# Shaping a nanobody against an I36 family protein

The target was a Microbacteriaceae protein of peptidase inhibitor family I36, possibly a single domain. Its site combined exposed strand backbone with neighbouring loops. Structures and outcomes alike were computed, with nothing measured in a laboratory.

Target sequence: MTALGASAASAAGPAVAPPPAAAAGESCWYAVDTGQSLCVTTGEDLVAAVAEEKGVLLIIPNGETVSGRKVDARREAALAPAGLLASTAVSTIYDDNNYGGGSYTMSVSSGSCATTAFGFTDIGPLGWYNRVSSFKSYGGCKTALFSSTNYGGSTTGYSTSLSSVGSMNDLAKSWRVSG

Starting nanobody: QVQLQESGGGLVQAGGSLTLSCAVSGLILGIVAMGWFRQAPGKEREFVAAIELIGDNTYYTDSVKGRFTISRDNAKNTVFLQMNSLKPEDTAVYYCAARNEVTPDSYGLESLYKYWGQGTQVTVSS

Numbering runs sequentially along each chain. In the starting model, the binder's CDR3 loop hydrogen-bonded to the backbone of target Ala117 and Gly119, with target Val32, Phe118, Phe120, Tyr151 and Arg176 nearby. Each variant was built on and compared with the incumbent, the best design so far. All swaps were in the binder.

## 1. G30N/T103L

Gly30 in CDR1 grazed target Thr115 and Thr116, while Thr103 in CDR3 rested on target Gly119. The variant ranked worse. It had no reliable pose, so neither swap could be blamed individually.

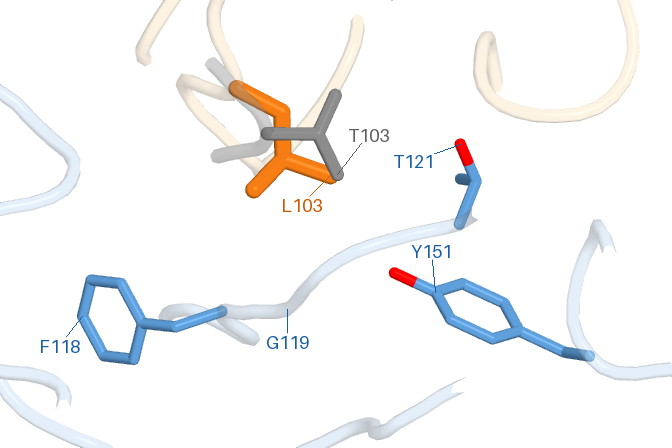
T103L, overlaid on the earlier pose near target Gly119 and Tyr151, with old side chains gray, new ones orange and target residues blue. Here and below, any dashes link polar atoms that lie close in one sampled model; the description keeps to bonds found in a majority of the models.

## 2. N100F/E101K

In CDR3, Asn100 paired its backbone with target Ala117, and Glu101 formed a salt bridge with target Arg176. The ranking fell, and no dependable pose emerged. Lysine beside arginine plausibly turned attraction into repulsion, though phenylalanine may have contributed.

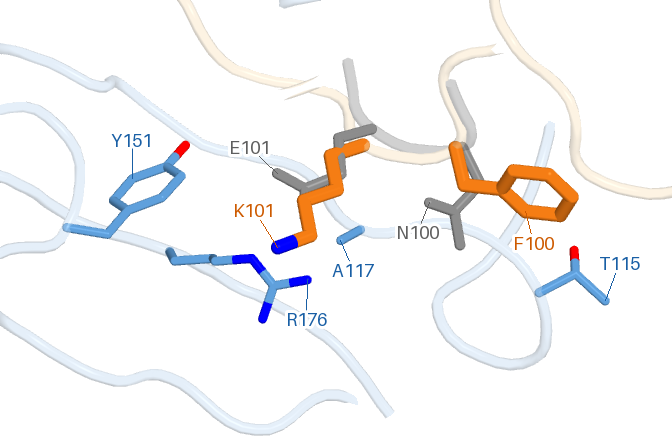
N100F/E101K, overlaid on the earlier pose near target Ala117 and Arg176.

## 3. L29Y/L112V

Leu29 in CDR1 lay against target Thr115, and Leu112 in CDR3 against target Tyr151. This pair ranked worse, leaving the binder's placement uncertain. Tyrosine may have been too bulky, or valine too short.

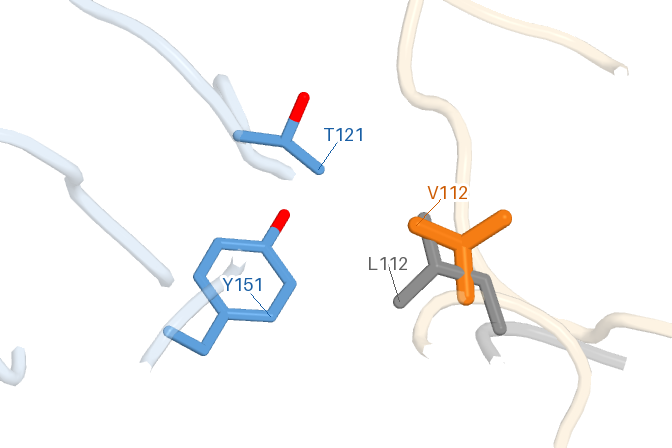
L112V beside target Thr121 and Tyr151.

## 4. G30H/T58H

Gly30 skimmed target Thr115 and Thr116; Thr58 in CDR2 had no steady partner. The variant ranked about level, so the incumbent stayed. In a shifted pose, His30 hydrogen-bonded to target Thr115's backbone and His58 to target Gly13's. Binder Leu29 lost its packing, perhaps offsetting these gains.

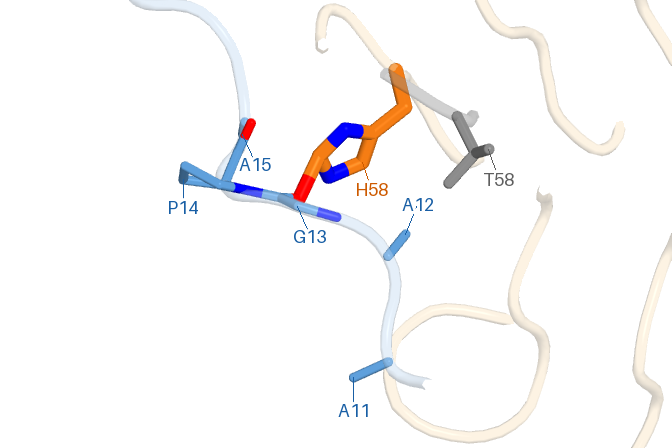
T58H beside target Ala12 and Gly13.

## 5. I54S

Ile54 in CDR2 only brushed target Ser110. The swap ranked better and became the incumbent. Ser54 made no steady contact, but binder Glu101 gained a hydrogen bond to target Tyr151 and packing against target Arg176. Removing a poorly buried hydrophobic group may have let CDR3 settle.

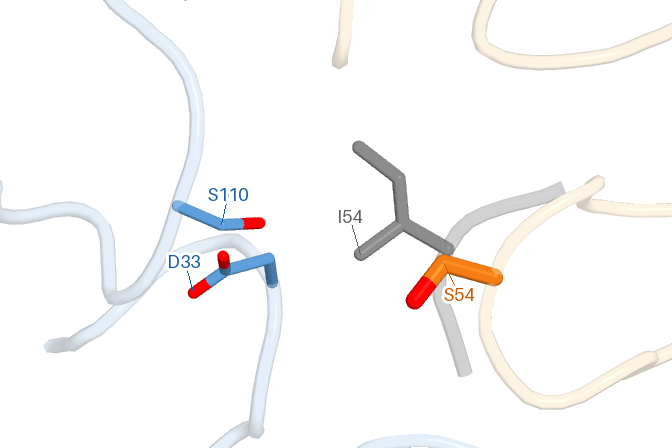
I54S near target Asp33 and Ser110.

## 6. G30T/G108E

Gly30 lightly met target Thr115 and Thr116, whereas Gly108 in CDR3 had no regular contact. The variant ranked far worse and lacked a trustworthy pose. Glycine permits backbone angles that other residues resist, so either loop may have been strained.

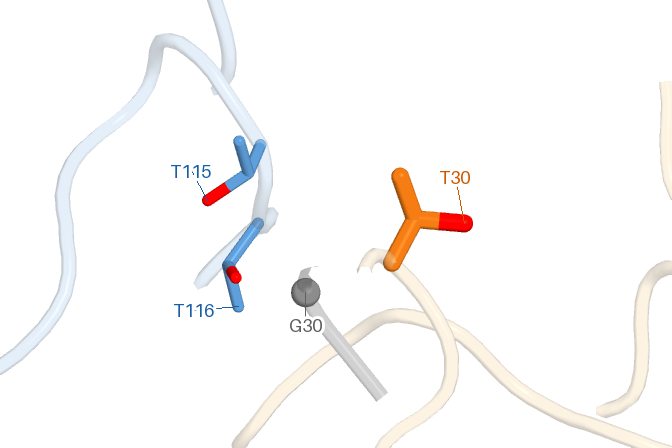
G30T beside target Thr115 and Thr116.

## 7. N100R/S106R

Asn100 hydrogen-bonded to the backbones of target Thr115 and Ala117; Ser106 in CDR3 had no steady partner. Together the swaps ranked worse. Arg100 kept only the Ala117 bond, and Arg106 found nothing lasting. The pose moved, and binder Asp105 lost its packing on target Thr121.

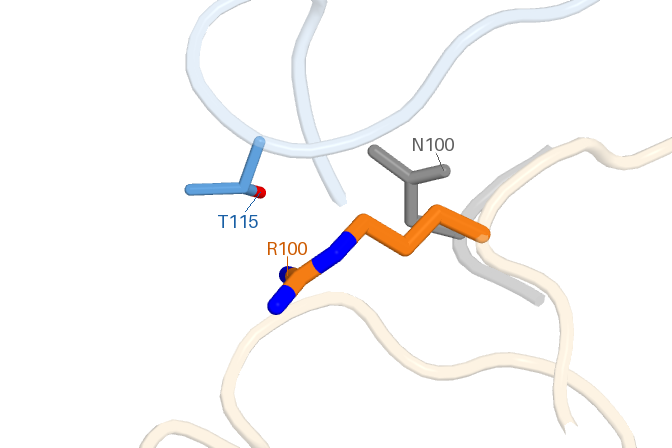
N100R beside target Thr115.

## 8. N100R

Here only Asn100, with its bonds to target Thr115 and Ala117, was replaced. This too ranked worse. The Thr115 bond disappeared, the pose shifted, and binder Glu101 lost its recently gained contacts. Asparagine's short amide apparently suited this arrangement better.

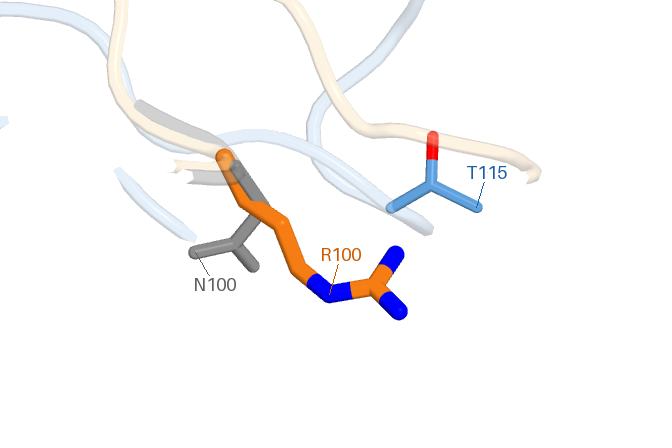
The single swap N100R near target Thr115.

## 9. G30F/L109T

Gly30 grazed target Thr115 and Thr116, and Leu109 in CDR3 grazed target Thr121 and Asn150. The result ranked below the incumbent. Phe30 packed against target Thr115, but Thr109 had no steady contact and binder Asn100 lost both hydrogen bonds. The ring may have crowded its neighbour.

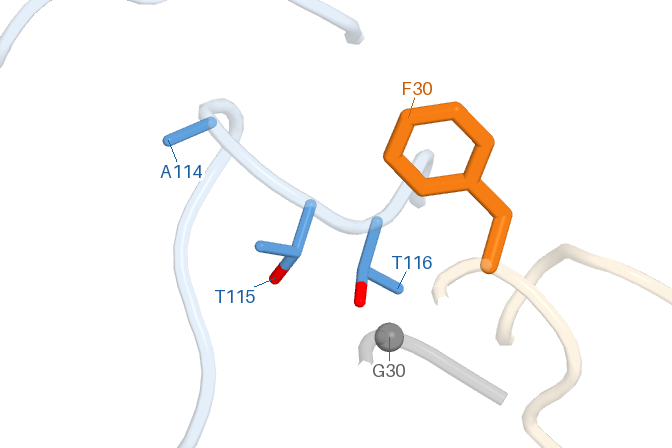
G30F beside target Ala114, Thr115 and Thr116.

## 10. N100R/V102L

Asn100 bonded to target Thr115 and Ala117. Val102 in CDR3 packed against target Val32 and Phe118 while pairing its backbone with target Ala117 and Gly119. The combination ranked better, and both swaps were kept.

In the shifted pose, Leu102 retained valine's contacts and also reached target Asp33, while Arg100 held only the Ala117 bond. Since N100R alone had ranked worse, leucine probably drove the gain by filling the hydrophobic patch more fully, although it was not tested alone.

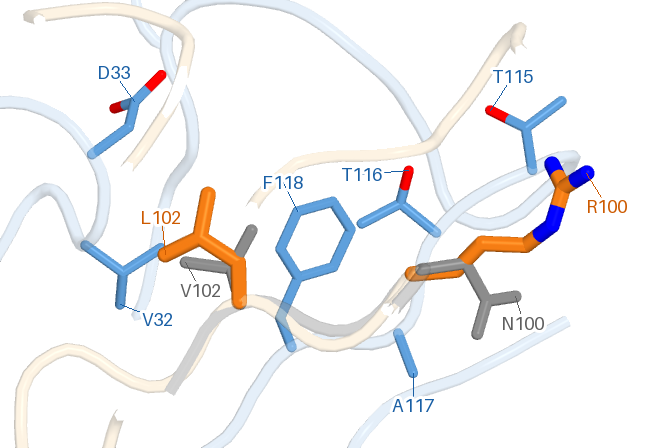
N100R/V102L among target Val32, Asp33, Ala117 and Phe118.

## 11. V32T/G55L

The binder's Val32 in CDR1 now leaned on target Thr116; Gly55 in CDR2 had no steady partner. Ranking better, this variant took over as incumbent. The pose moved, with Thr32 just brushing target Thr116 and Leu55 target Val16. Such faint contacts did not explain the gain.

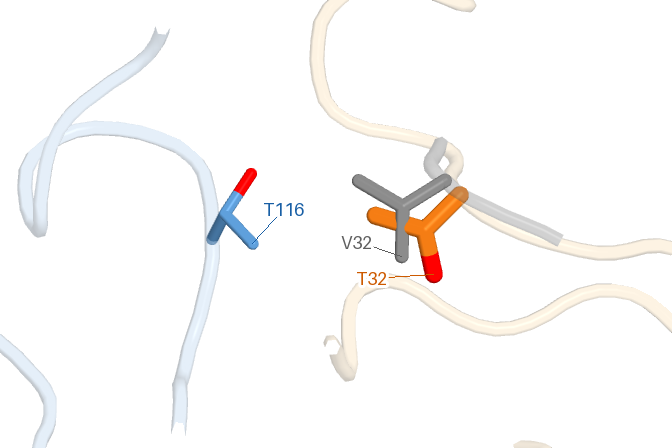
V32T beside target Thr116.

## 12. T103V

Thr103 sat against target Gly119, Thr121 and Tyr151. Valine ranked worse. It kept Gly119 and met target Phe120, but lost the other two. Because the side chains are similar in shape, threonine's hydroxyl probably suited these polar neighbours better than a methyl.

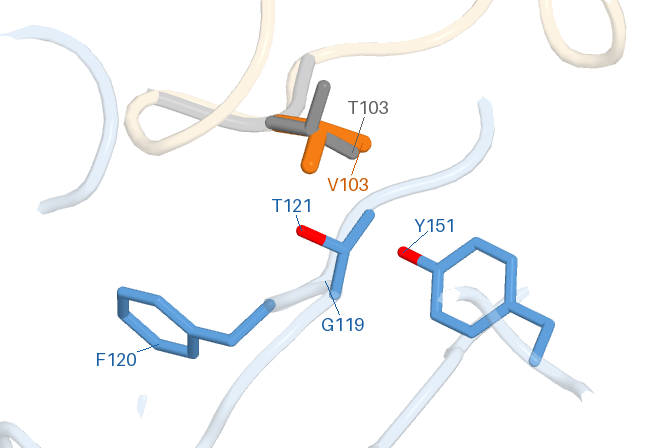
T103V among target Gly119, Phe120, Thr121 and Tyr151.

## 13. R99M

Arg99 in CDR3 had no lasting target contact. Its replacement ranked far worse. Met99 made none either, but the pose shifted: binder Gly30 lost a backbone bond to target Thr116, and binder Thr103 left target Gly119 and Thr121. Arginine may have braced the loop from within.

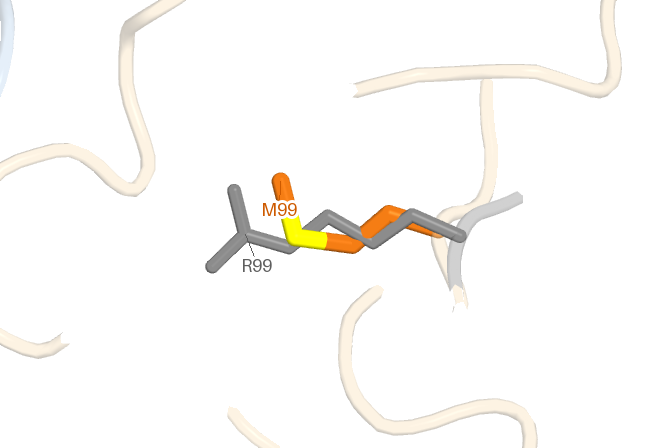
R99M, with no target residue close enough to draw.

## 14. L102Y/T103V

Leu102 packed against target Val32, Asp33 and Phe118, and Thr103 against target Gly119, Thr121 and Tyr151. This variant ranked far worse. In a shifted pose, Tyr102 additionally reached target Val108 and Thr116, while Val103 lost Tyr151. The drop exceeded that of T103V alone, suggesting that tyrosine added a cost in this setting.

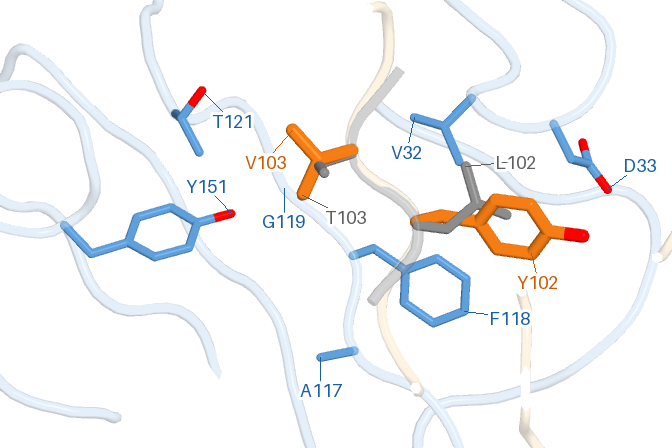
L102Y/T103V near target Val32, Phe118, Gly119 and Tyr151.

## 15. L102Y/K114A

Leu102 covered target Val32, Asp33 and Phe118; Lys114 in CDR3 had no steady partner. The ranking was essentially unchanged, and the incumbent remained. Tyr102 again reached target Val108 and Thr116, Ala114 stayed free, and the pose shifted, with binder Ser54 and Leu55 meeting target Asp33 and Thr34. The ring evidently could fit, without clear benefit.

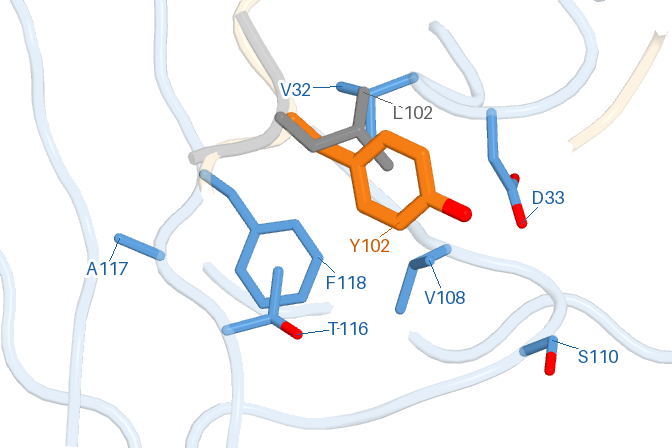
L102Y among target Val32, Val108, Thr116 and Phe118.

## 16. G30L/L102V

Gly30 hydrogen-bonded through its backbone to target Thr116, and Leu102 lay against target Val32, Asp33 and Phe118. The pair ranked far worse. As the pose moved, Leu30 lost that bond and packed against target Thr115, which binder Leu29 left. Val102 no longer reached Asp33. Either swap could have been responsible.

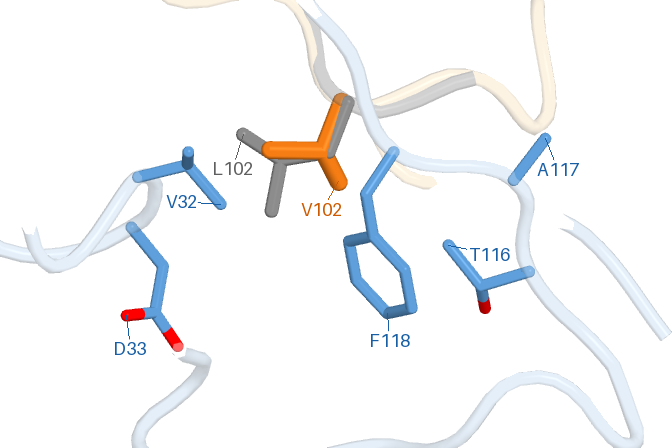
L102V beside target Val32, Asp33 and Phe118.

## 17. L102Y/S106G

Leu102 occupied the patch at target Val32 and Phe118, while Ser106 now rested on target Thr121. The outcome was a worse ranking. Tyr102 added target Thr116, but Gly106 scarcely reached Thr121, and binder Asn57 lost its packing on target Ala15. The pairing left the cause open.

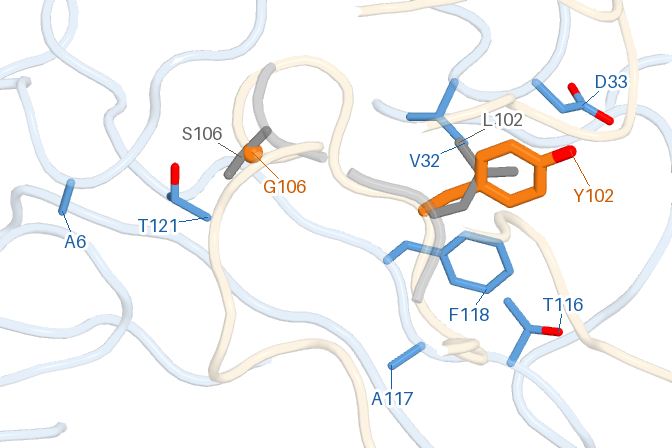
L102Y/S106G near target Val32, Thr116, Phe118 and Thr121.

## 18. S106G

Only Ser106, packed against target Thr121, was changed. The variant ranked worse. That contact faded and the pose shifted, suggesting that serine supplied useful packing or restrained the loop. This swap could therefore account for the previous drop.

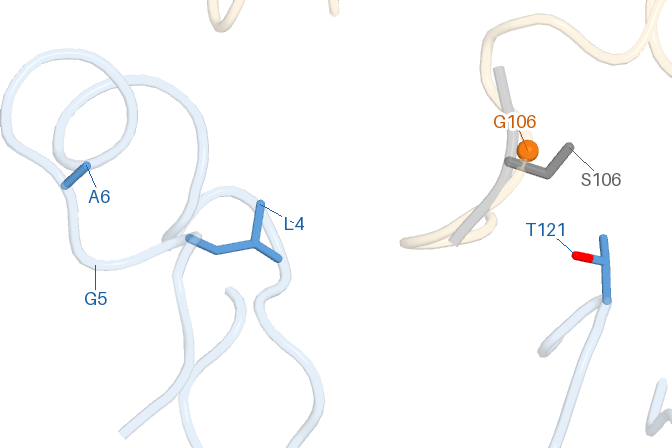
S106G near target Ala6 and Thr121.

## What this target wants from a binder

The best design was variant 11, carrying V32T/I54S/G55L/N100R/V102L. It ranked far better than the start, with a confidently predicted interface.

Final nanobody: QVQLQESGGGLVQAGGSLTLSCAVSGLILGITAMGWFRQAPGKEREFVAAIELSLDNTYYTDSVKGRFTISRDNAKNTVFLQMNSLKPEDTAVYYCAARRELTPDSYGLESLYKYWGQGTQVTVSS

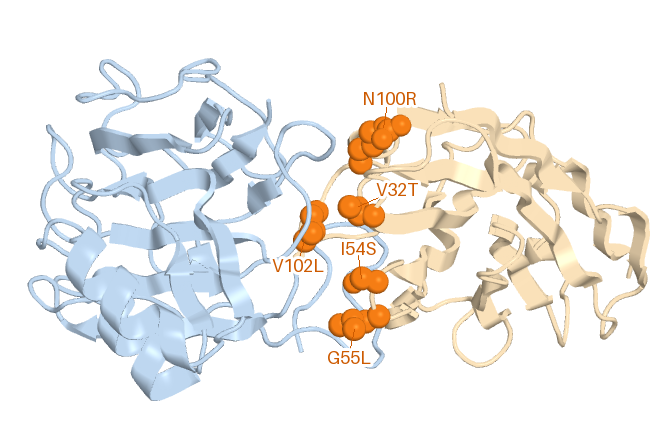
The final complex, with the target pale blue, the binder pale orange and changed side chains as orange spheres.

The predictions favored a CDR3 whose backbone at positions 100 and 102 paired with target Ala117 and Gly119. Around that pairing, they favored leucine at 102 against target Val32 and Phe118, threonine at 103, serine at 106 against target Thr121, and arginine at 99, probably as support.

The modelled interface also used binder Glu101's charge opposite target Arg176, Pro104 against target Phe120, Asp105's hydrogen bonds to target Thr121 and Asp122, and Leu112 against target Tyr151. At the edges, binder Leu29 and Gly30 met target Thr115 and Thr116, and binder Asn57 met target Pro14 and Ala15. Serine was preferred to isoleucine at binder position 54.

The predictions argued against Met99, Val103, Gly106, and Arg100 beside Val102. Replacing Gly30, reversing the charge at 101 or introducing Tyr102 never improved the ranking, although these were tried only alongside other swaps.